Shaping a minibinder against a DUF3126 family protein

The chemical problem at this site was how to cover an oily surface while also accommodating the charges around it. The target, a DUF3126 family protein from Euryarchaeota, presented strands and a helix on which aromatic and aliphatic side chains lay among acids and bases. Burying hydrocarbon generally pays, but taking water away from a charge is costly unless a partner replaces it.

The target sequence was: MAVNREQQQKVLTKVREILSTYHTRDAVKIELESRGFTIRAEHGDVVSLENTPAEIFVQLFVNDRGDIVDTHVVTFEEIELRPPAKE

The 91-residue minibinder started as: NEYAGLSPEERAGRGRELWRDAMKDLYMIAQHRARQVRAGGRVELFRRRLLREIRRLLREARRRLTRKYLREFLEAVEFFMEEFEEVARQQ

Predicted starting complex, target first:
């Protein structure tokens, strides 16, 4: 039911290490896929990946040369957060 | 029919799966368009593209989500549109 928080943090830490170490789309895709991520979508200058067991979603924003110019790393819980429903 | 033949428990699980998929798509699109504006892109162009994409997601959500998860998705759309407008205002 709930994701294992300790395991999720380990994967987040590893994702951040990968993103700080590798700077091209292709290298990061390989490293993330080796860690259980799968490609969700790939459109022009954005690639999104997810690790469903760890409930982590990653977006890579790339330039024309395939260099990563920005990233977002979020959990599924963070995506689901909204202002509390009004009663 | 996404729910044909499902028990009540299976239906609840399927609804949650479809809702999570819709939320990932919404997040991807909203963050992409906000990033384009943050990078100096034309606000009116990317607002228009975002709205078109959200309209498509809403049509799919109305068709596929349960009433509960459709309400949740609509609230998320409102949240991400407000976030986009905040980014646009800072430009």
């Amino acid at each position: 039911m709930a994701v294992n928080r300790e395991q999720q943090q380990k994967v987040l830490t590893k994702v951040r290490e990968i993103l700080s170490t590798y700077h091209t789309r292709d290298a990061v895709k390989i490293e993330l896929e080796s860690r259980g991520f799968t490609i969700r979508a790939e459109h022009g200058d954005v690639v999104s990946l997810e690790n469903t067991p760890a409930e982590i979603f990653v977006q890579l924003f790339v330039n024309d040369r395939g260099d990563i110019v920005d990233t977002h790393v979020v959990t599924f819980e963070e995506i689901e957060l909204r202002p509390p429903a009004k009663e | 029919n996404e729910y044909a033949g499902l028990s009540p428990e299976e239906r609840a699980g399927r609804g949650r799966e479809l809702w999570r998929d819709a939320m990932k798509d919404l997040y991807m699109i909203a963050q992409h368009r906000a990033r384009q504006v943050r990078a100096g892109g034309r606000v009116e162009l990317f607002r228009r593209r975002l709205l078109r994409e959200i309209r498509r997601l809403l049509r799919e959500a109305r068709r596929r989500l349960t009433r509960k998860y459709l309400r949740e998705f609509l609230e998320a759309v409102e949240f991400f549109m407000e976030e986009f407008e905040e980014v646009a205002r800072q430009q």

No affinity measurements stood behind this work; the structures and outcomes alike were predictions. The binder met the target through its first and third helices, and each design was made from, and compared with, the best one so far, which I will call the parent sequence.

We begin with Y to L at position 27: predicted binding deteriorated versus the parent sequence. From the first helix, the tyrosine had rested against target F57, Q59, V74 and I79. The variant could not be placed reliably, but leucine was plausibly too small to span that largely hydrophobic patch. Tyrosine stayed.

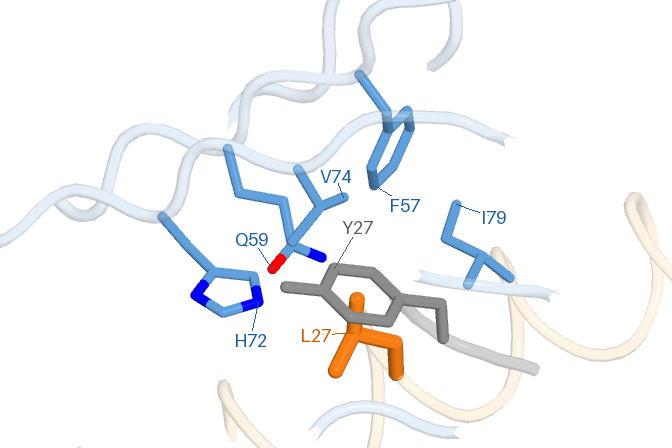
Y to L at binder position 27, with the old side chain gray, the new one orange, and target F57, Q59, H72, V74 and I79 blue. Each close-up shows one of several predicted models, with close polar atoms joined by dashes; a bond that most other predictions lack is treated as absent in the text.

Introducing R to K at position 20 and R to A at position 35 gave a decline in predicted binding. Binder R20 had formed salt bridges with target E55 and E80 and touched F76, while binder R35 lay on target F61. No dependable structure emerged to show which change mattered, and both were dropped.

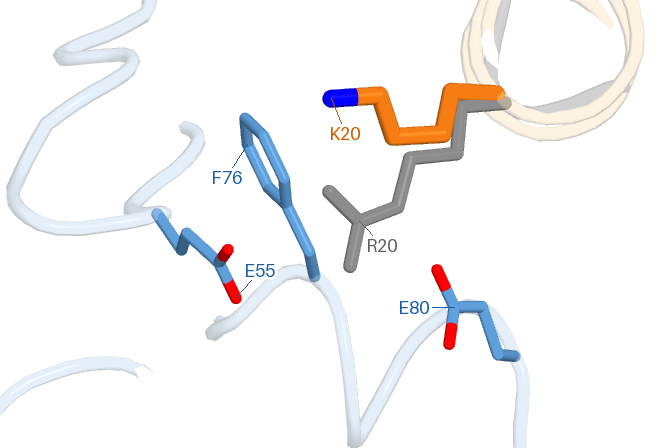
R to K at position 20, laid onto the earlier pose beside target E55, F76 and E80.

After R to E at position 35, the binder was predicted to bind tighter. Glutamate kept the contact with target F61, and binder M28 gained one with target S48. The new acid also sat near target D70, a like charge, so the contacts did not readily explain the gain. This design became the parent sequence.

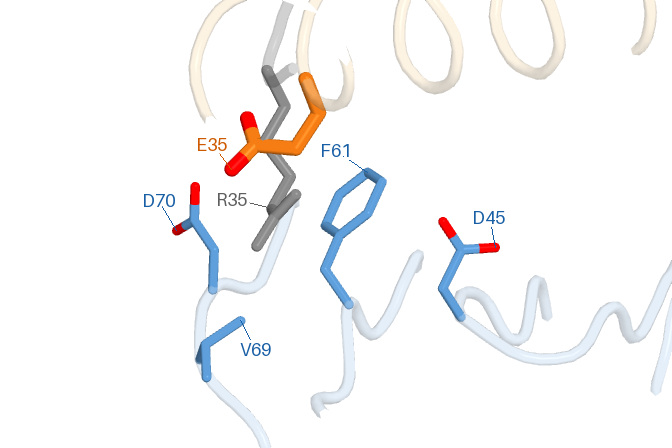
R to E at position 35, with target D45, F61, V69 and D70.

With K to N at position 24 and E to R at position 35, the modelled binder appeared to hold the target far less tightly. The lysine had paired with target E50 and lain against R40 and F76. There was no trustworthy pose, but a short, neutral asparagine could not supply that salt bridge, and the other swap undid the previous gain. Neither was kept.

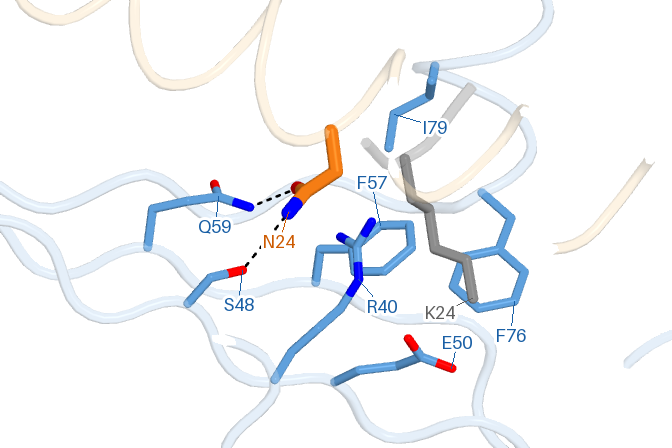
K to N at position 24, among target R40, S48, E50, F57, Q59, F76 and I79.

It seemed from the predictions that E to F at position 35 and F to Y at position 79 were together highly favorable to binding. Binder F35 covered target F61 and V69, replacing an acid near D70 with a ring suited to those hydrophobic neighbors. On the third helix, Y79 touched target R82 and P83 as phenylalanine had, while elsewhere binder Y27 gained a hydrogen bond to target H72. The credit could not be divided, and both swaps went forward.

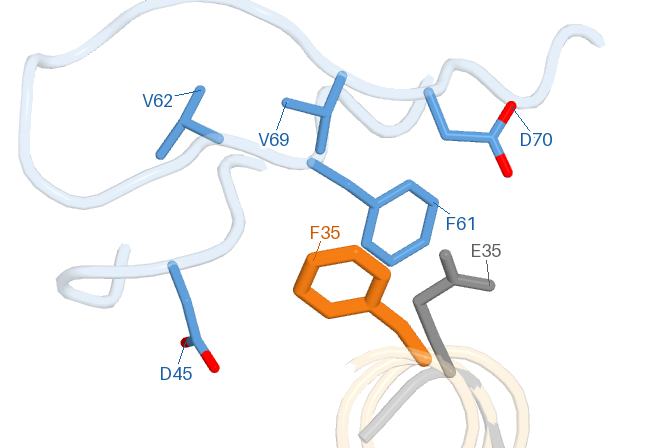
E to F at position 35, with target D45, F61, V62, V69 and D70.

With K to R at position 24 and F to E at position 80 installed, the design was computed to be a superior binder. Arginine preserved the salt bridge to target E50 and the contact with F76, still close to the positive R40. Binder F80 had only grazed target I79 and R82, whereas glutamate paired with R82, a plausible source of the gain. Binder M23 also shifted from target I79 to P83. Both swaps entered the parent sequence.

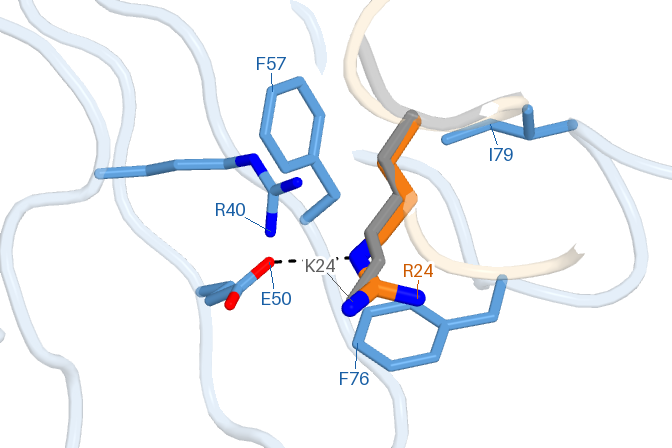
K to R at position 24, with target R40, E50, F57, F76 and I79.

Next came W to H at position 19 and R to Y at position 24: predicted binding deteriorated sharply. Histidine scarcely reached target E80, on which tryptophan had rested. Tyrosine found new packing and a hydrogen bond to target S48 but gave up the E50 pairing, and binder R20 lost its salt bridges too. The added packing apparently could not repay those losses, and the parent sequence stood.

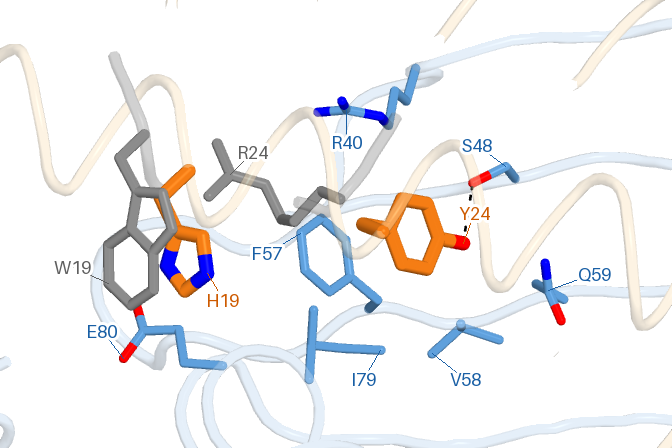
R to Y at position 24 and W to H at position 19, near target R40, S48, F57, Q59, I79 and E80.

Introducing D to Y at position 21 and Y to F at position 27 brought a steep decline in expected binding. The aspartate had held target R40 through a salt bridge and a backbone hydrogen bond; tyrosine merely brushed it. Binder F27 retained the old ring's contacts, although M28 lost its backbone hydrogen bond to target Q59. The missing acid seemed the likelier cause, but both swaps were discarded.

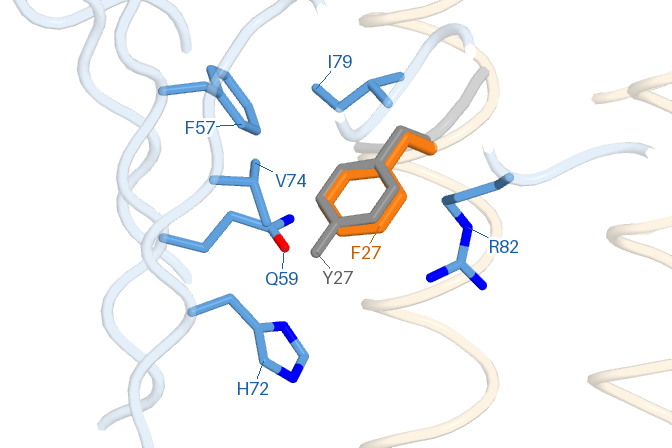
Y to F at position 27, with target F57, Q59, H72, V74, I79 and R82.

After D to W at position 25 and Y to I at position 79, the binder was expected to bind much more loosely. Tryptophan lay against target R40 and A41 without replacing the aspartate's salt bridge to R40. Isoleucine touched target A85 instead of R82, P83 and P84. Either loss could have mattered, and neither swap survived.

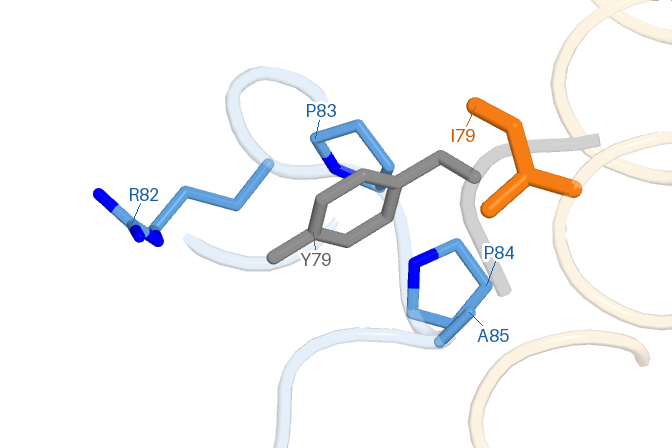
Y to I at position 79, with target R82, P83, P84 and A85.

With Y to W at position 27 and F to T at position 35, the binder appeared, in the prediction, to grip far less tightly. Tryptophan reached target Q59 and H72 but left F57, while threonine gave up target F61 and V69. Uncovering that hydrophobic pair may have been costly, and this design was set aside.

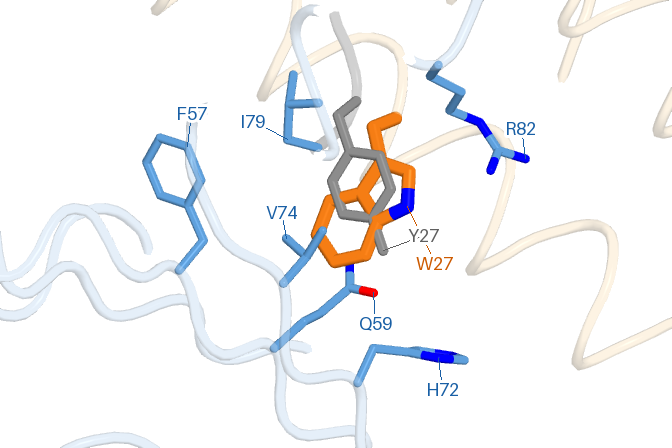
Y to W at position 27, with target F57, Q59, H72, V74, I79 and R82.

It seemed that D to P at position 25 and Y to L at position 27 were strongly unfavorable to predicted binding. No reliable complex was obtained. Proline removed an acid facing target R40 and may have distorted the first helix, while leucine had already fared poorly alone. Both were rejected.

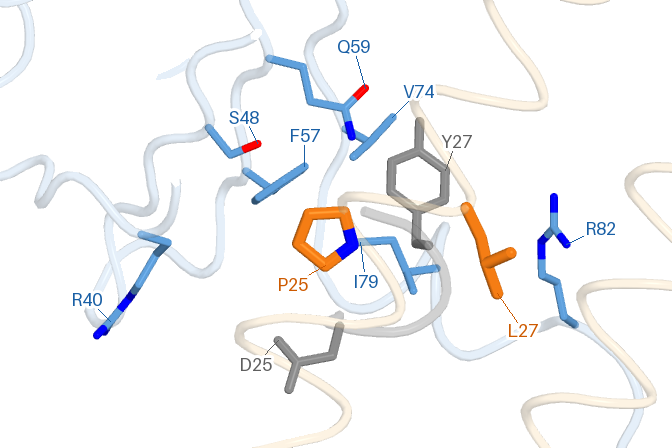
Y to L at position 27 and D to P at position 25, near target R40, F57, V74, I79 and R82.

With Q to H at position 31 installed, the design came out as an equivalent binder in the prediction. Both side chains leaned on target H72, and histidine added a hydrogen bond to target R82. That bond perhaps did little more than replace one with water. The parent sequence kept glutamine.

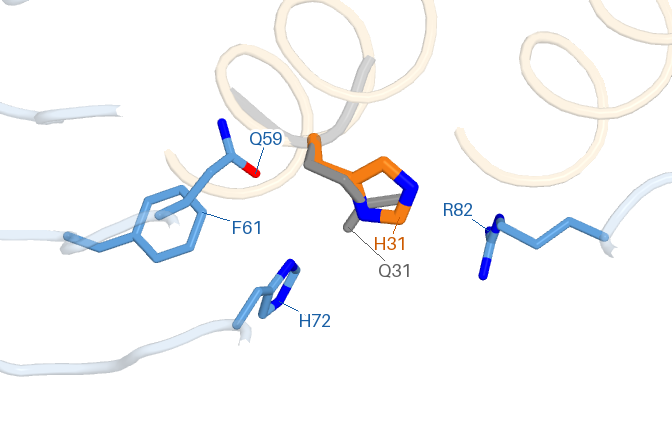
Q to H at position 31, with target Q59, F61, H72 and R82.

Then came W to Y at position 19 and Y to D at position 79: computed binding deteriorated. The smaller ring at 19 hardly met target E80. Aspartate formed a salt bridge with target R82 but abandoned P83 and P84, suggesting that a charge pair could not offset the packing lost at both positions. Neither swap advanced.

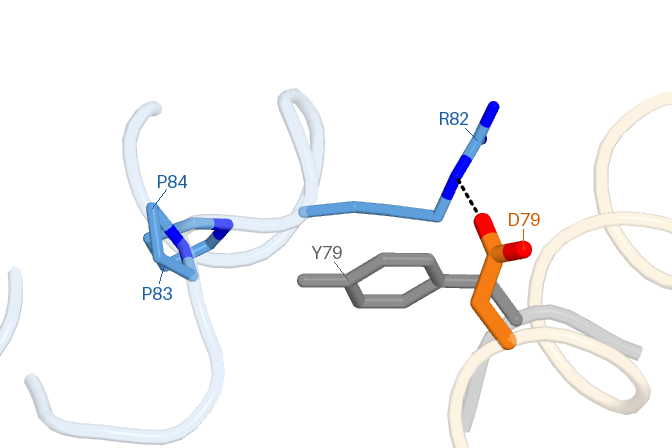
Y to D at position 79, with target R82, P83 and P84.

Introducing D to E at position 21 and F to W at position 35 produced no real shift in predicted binding. Glutamate kept the backbone hydrogen bond to target R40, though not the salt bridge. Tryptophan still covered target F61 and V69 and extended to D45. The swaps were either tolerated or offset each other, and the parent sequence was unchanged.

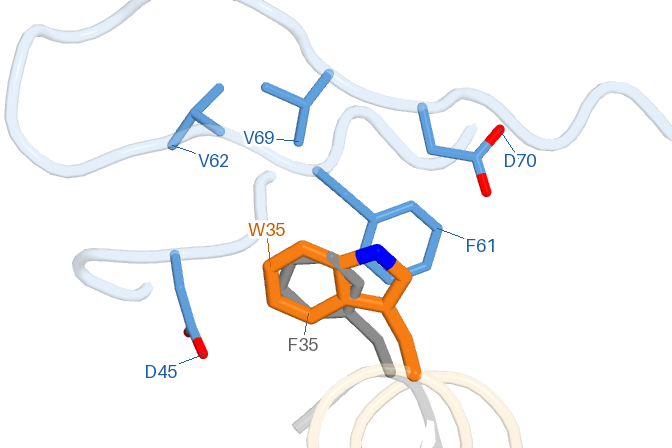
F to W at position 35, with target D45, F61, V62, V69 and D70.

After D to L at position 25 and E to R at position 83, the binder was predicted to bind far more loosely. Leucine forfeited the salt bridge to target R40. Binder E83 had only skimmed target R82, and arginine found no stable partner, while binder Y79 slipped off target R82 and P83. Both swaps removed acids near target arginines, a plausible liability, and both were dropped.

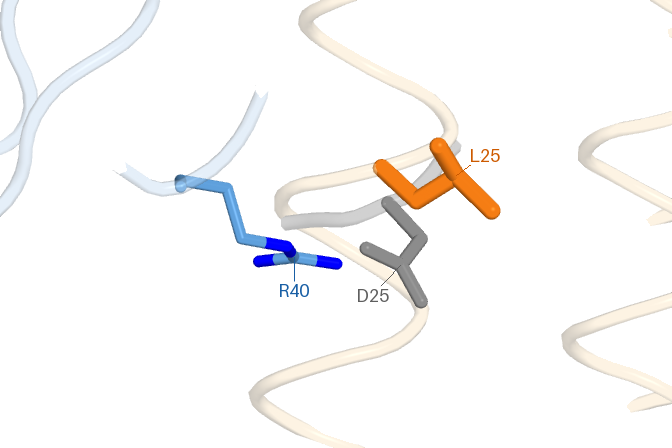
D to L at position 25, beside target R40.

With W to D at position 19 and D to H at position 21, the modelled binder appeared to bind much less tightly. Its placement was uncertain, so I can only infer that an acid facing target E80 was unwelcome and that histidine poorly replaced the aspartate paired with target R40. The parent sequence remained.

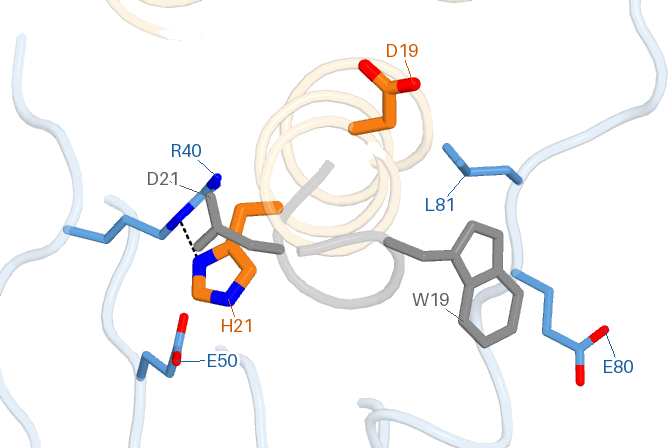
D to H at position 21 and W to D at position 19, with target R40, E50, E80 and L81.

It seemed that R to Y at position 20, placed alone in the parent sequence, was unfavorable to computed binding. Tyrosine still lay against target F76 and E80 and hydrogen bonded to the latter, but the salt bridges to target E55 and E80 were gone. Charge apparently mattered beyond packing here, and arginine stayed.

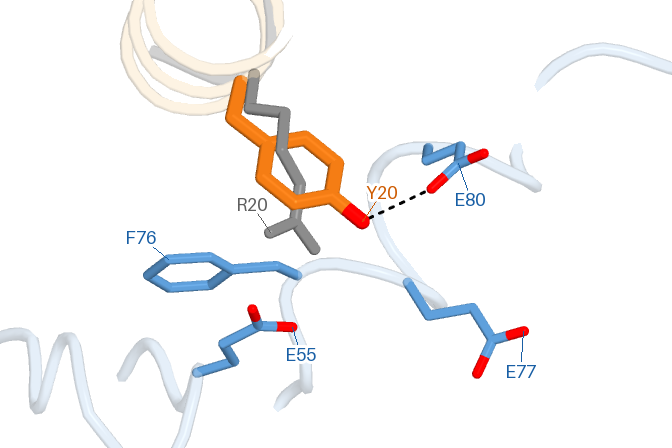
R to Y at position 20, with target E55, F76, E77 and E80.

With D to I at position 25 installed, the design was predicted to be a greatly inferior binder. Isoleucine touched target R40 but could not pair with its charge, and binder D21 lost its backbone hydrogen bond there. New polar contacts elsewhere, including binder R38 with target D70, did not compensate. This lone swap pointed directly to the value of the aspartate, which was retained.

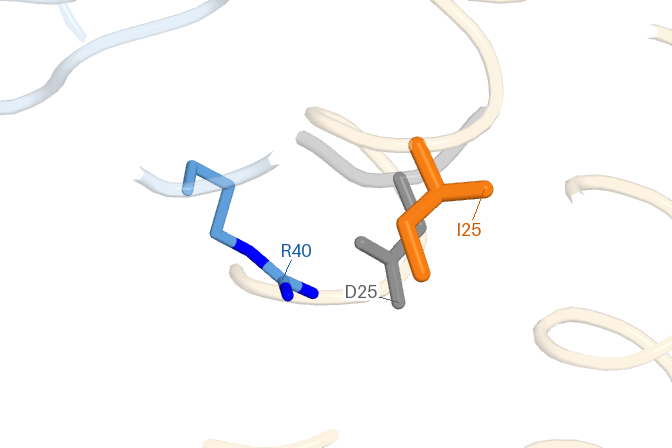
D to I at position 25, beside target R40.

Now take Y to R at position 79 and E to R at position 80: predicted binding deteriorated severely. Binder R79 touched target L81 in place of R82 and the prolines, and position 80 lost its salt bridge to target R82. Repulsion from that arginine probably added to the lost packing, and neither swap was adopted.

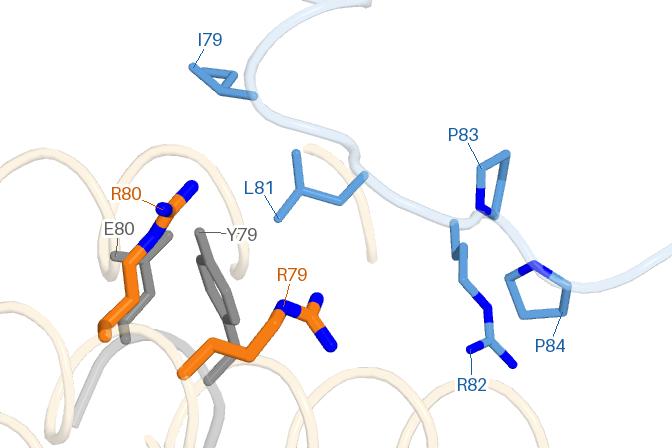
Y to R at position 79 and E to R at position 80, with target I79, L81, R82, P83 and P84.

The best design overall therefore carried R24, F35, Y79 and E80, and was predicted to bind far better than the start, with a confidently modelled interface. Its sequence was: NEYAGLSPEERAGRGRELWRDAMRDLYMIAQHRAFQVRAGGRVELFRRRLLREIRRLLREARRRLTRKYLREFLEAVEYEMEEFEEVARQQ

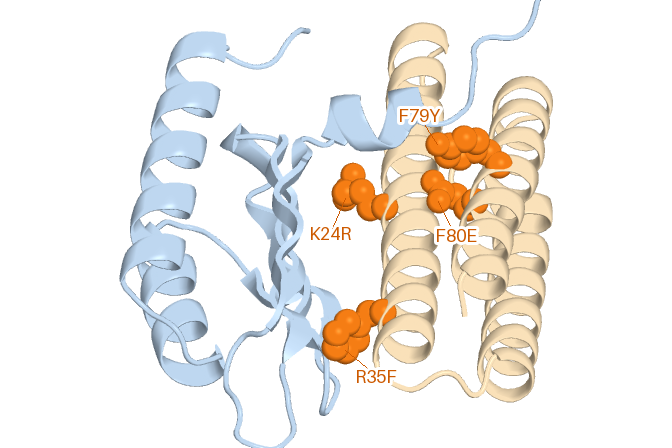
The whole final complex, with the target pale blue, the binder pale orange, and side chains that differ from the start as orange spheres.

What, then, did this target want? Along the binder's first helix, the predictions favored acids at 21 and especially 25, facing target R40, and arginines at 20 and 24, facing target E55, E80 and E50. They favored tyrosine at 27 over target F57, V74 and I79, and a large aromatic at 35 over target F61 and V69. On the third helix, they favored a ring at 79 against the target's prolines and an acid at 80 beside target R82.

Several of these preferences, like that for tryptophan at binder position 19, rested on paired swaps and were less certain. The clearest things to avoid, according to the predictions, were a hydrophobic residue at 25, leucine in place of the ring at 27, and trading the charge at 20 for a neutral ring.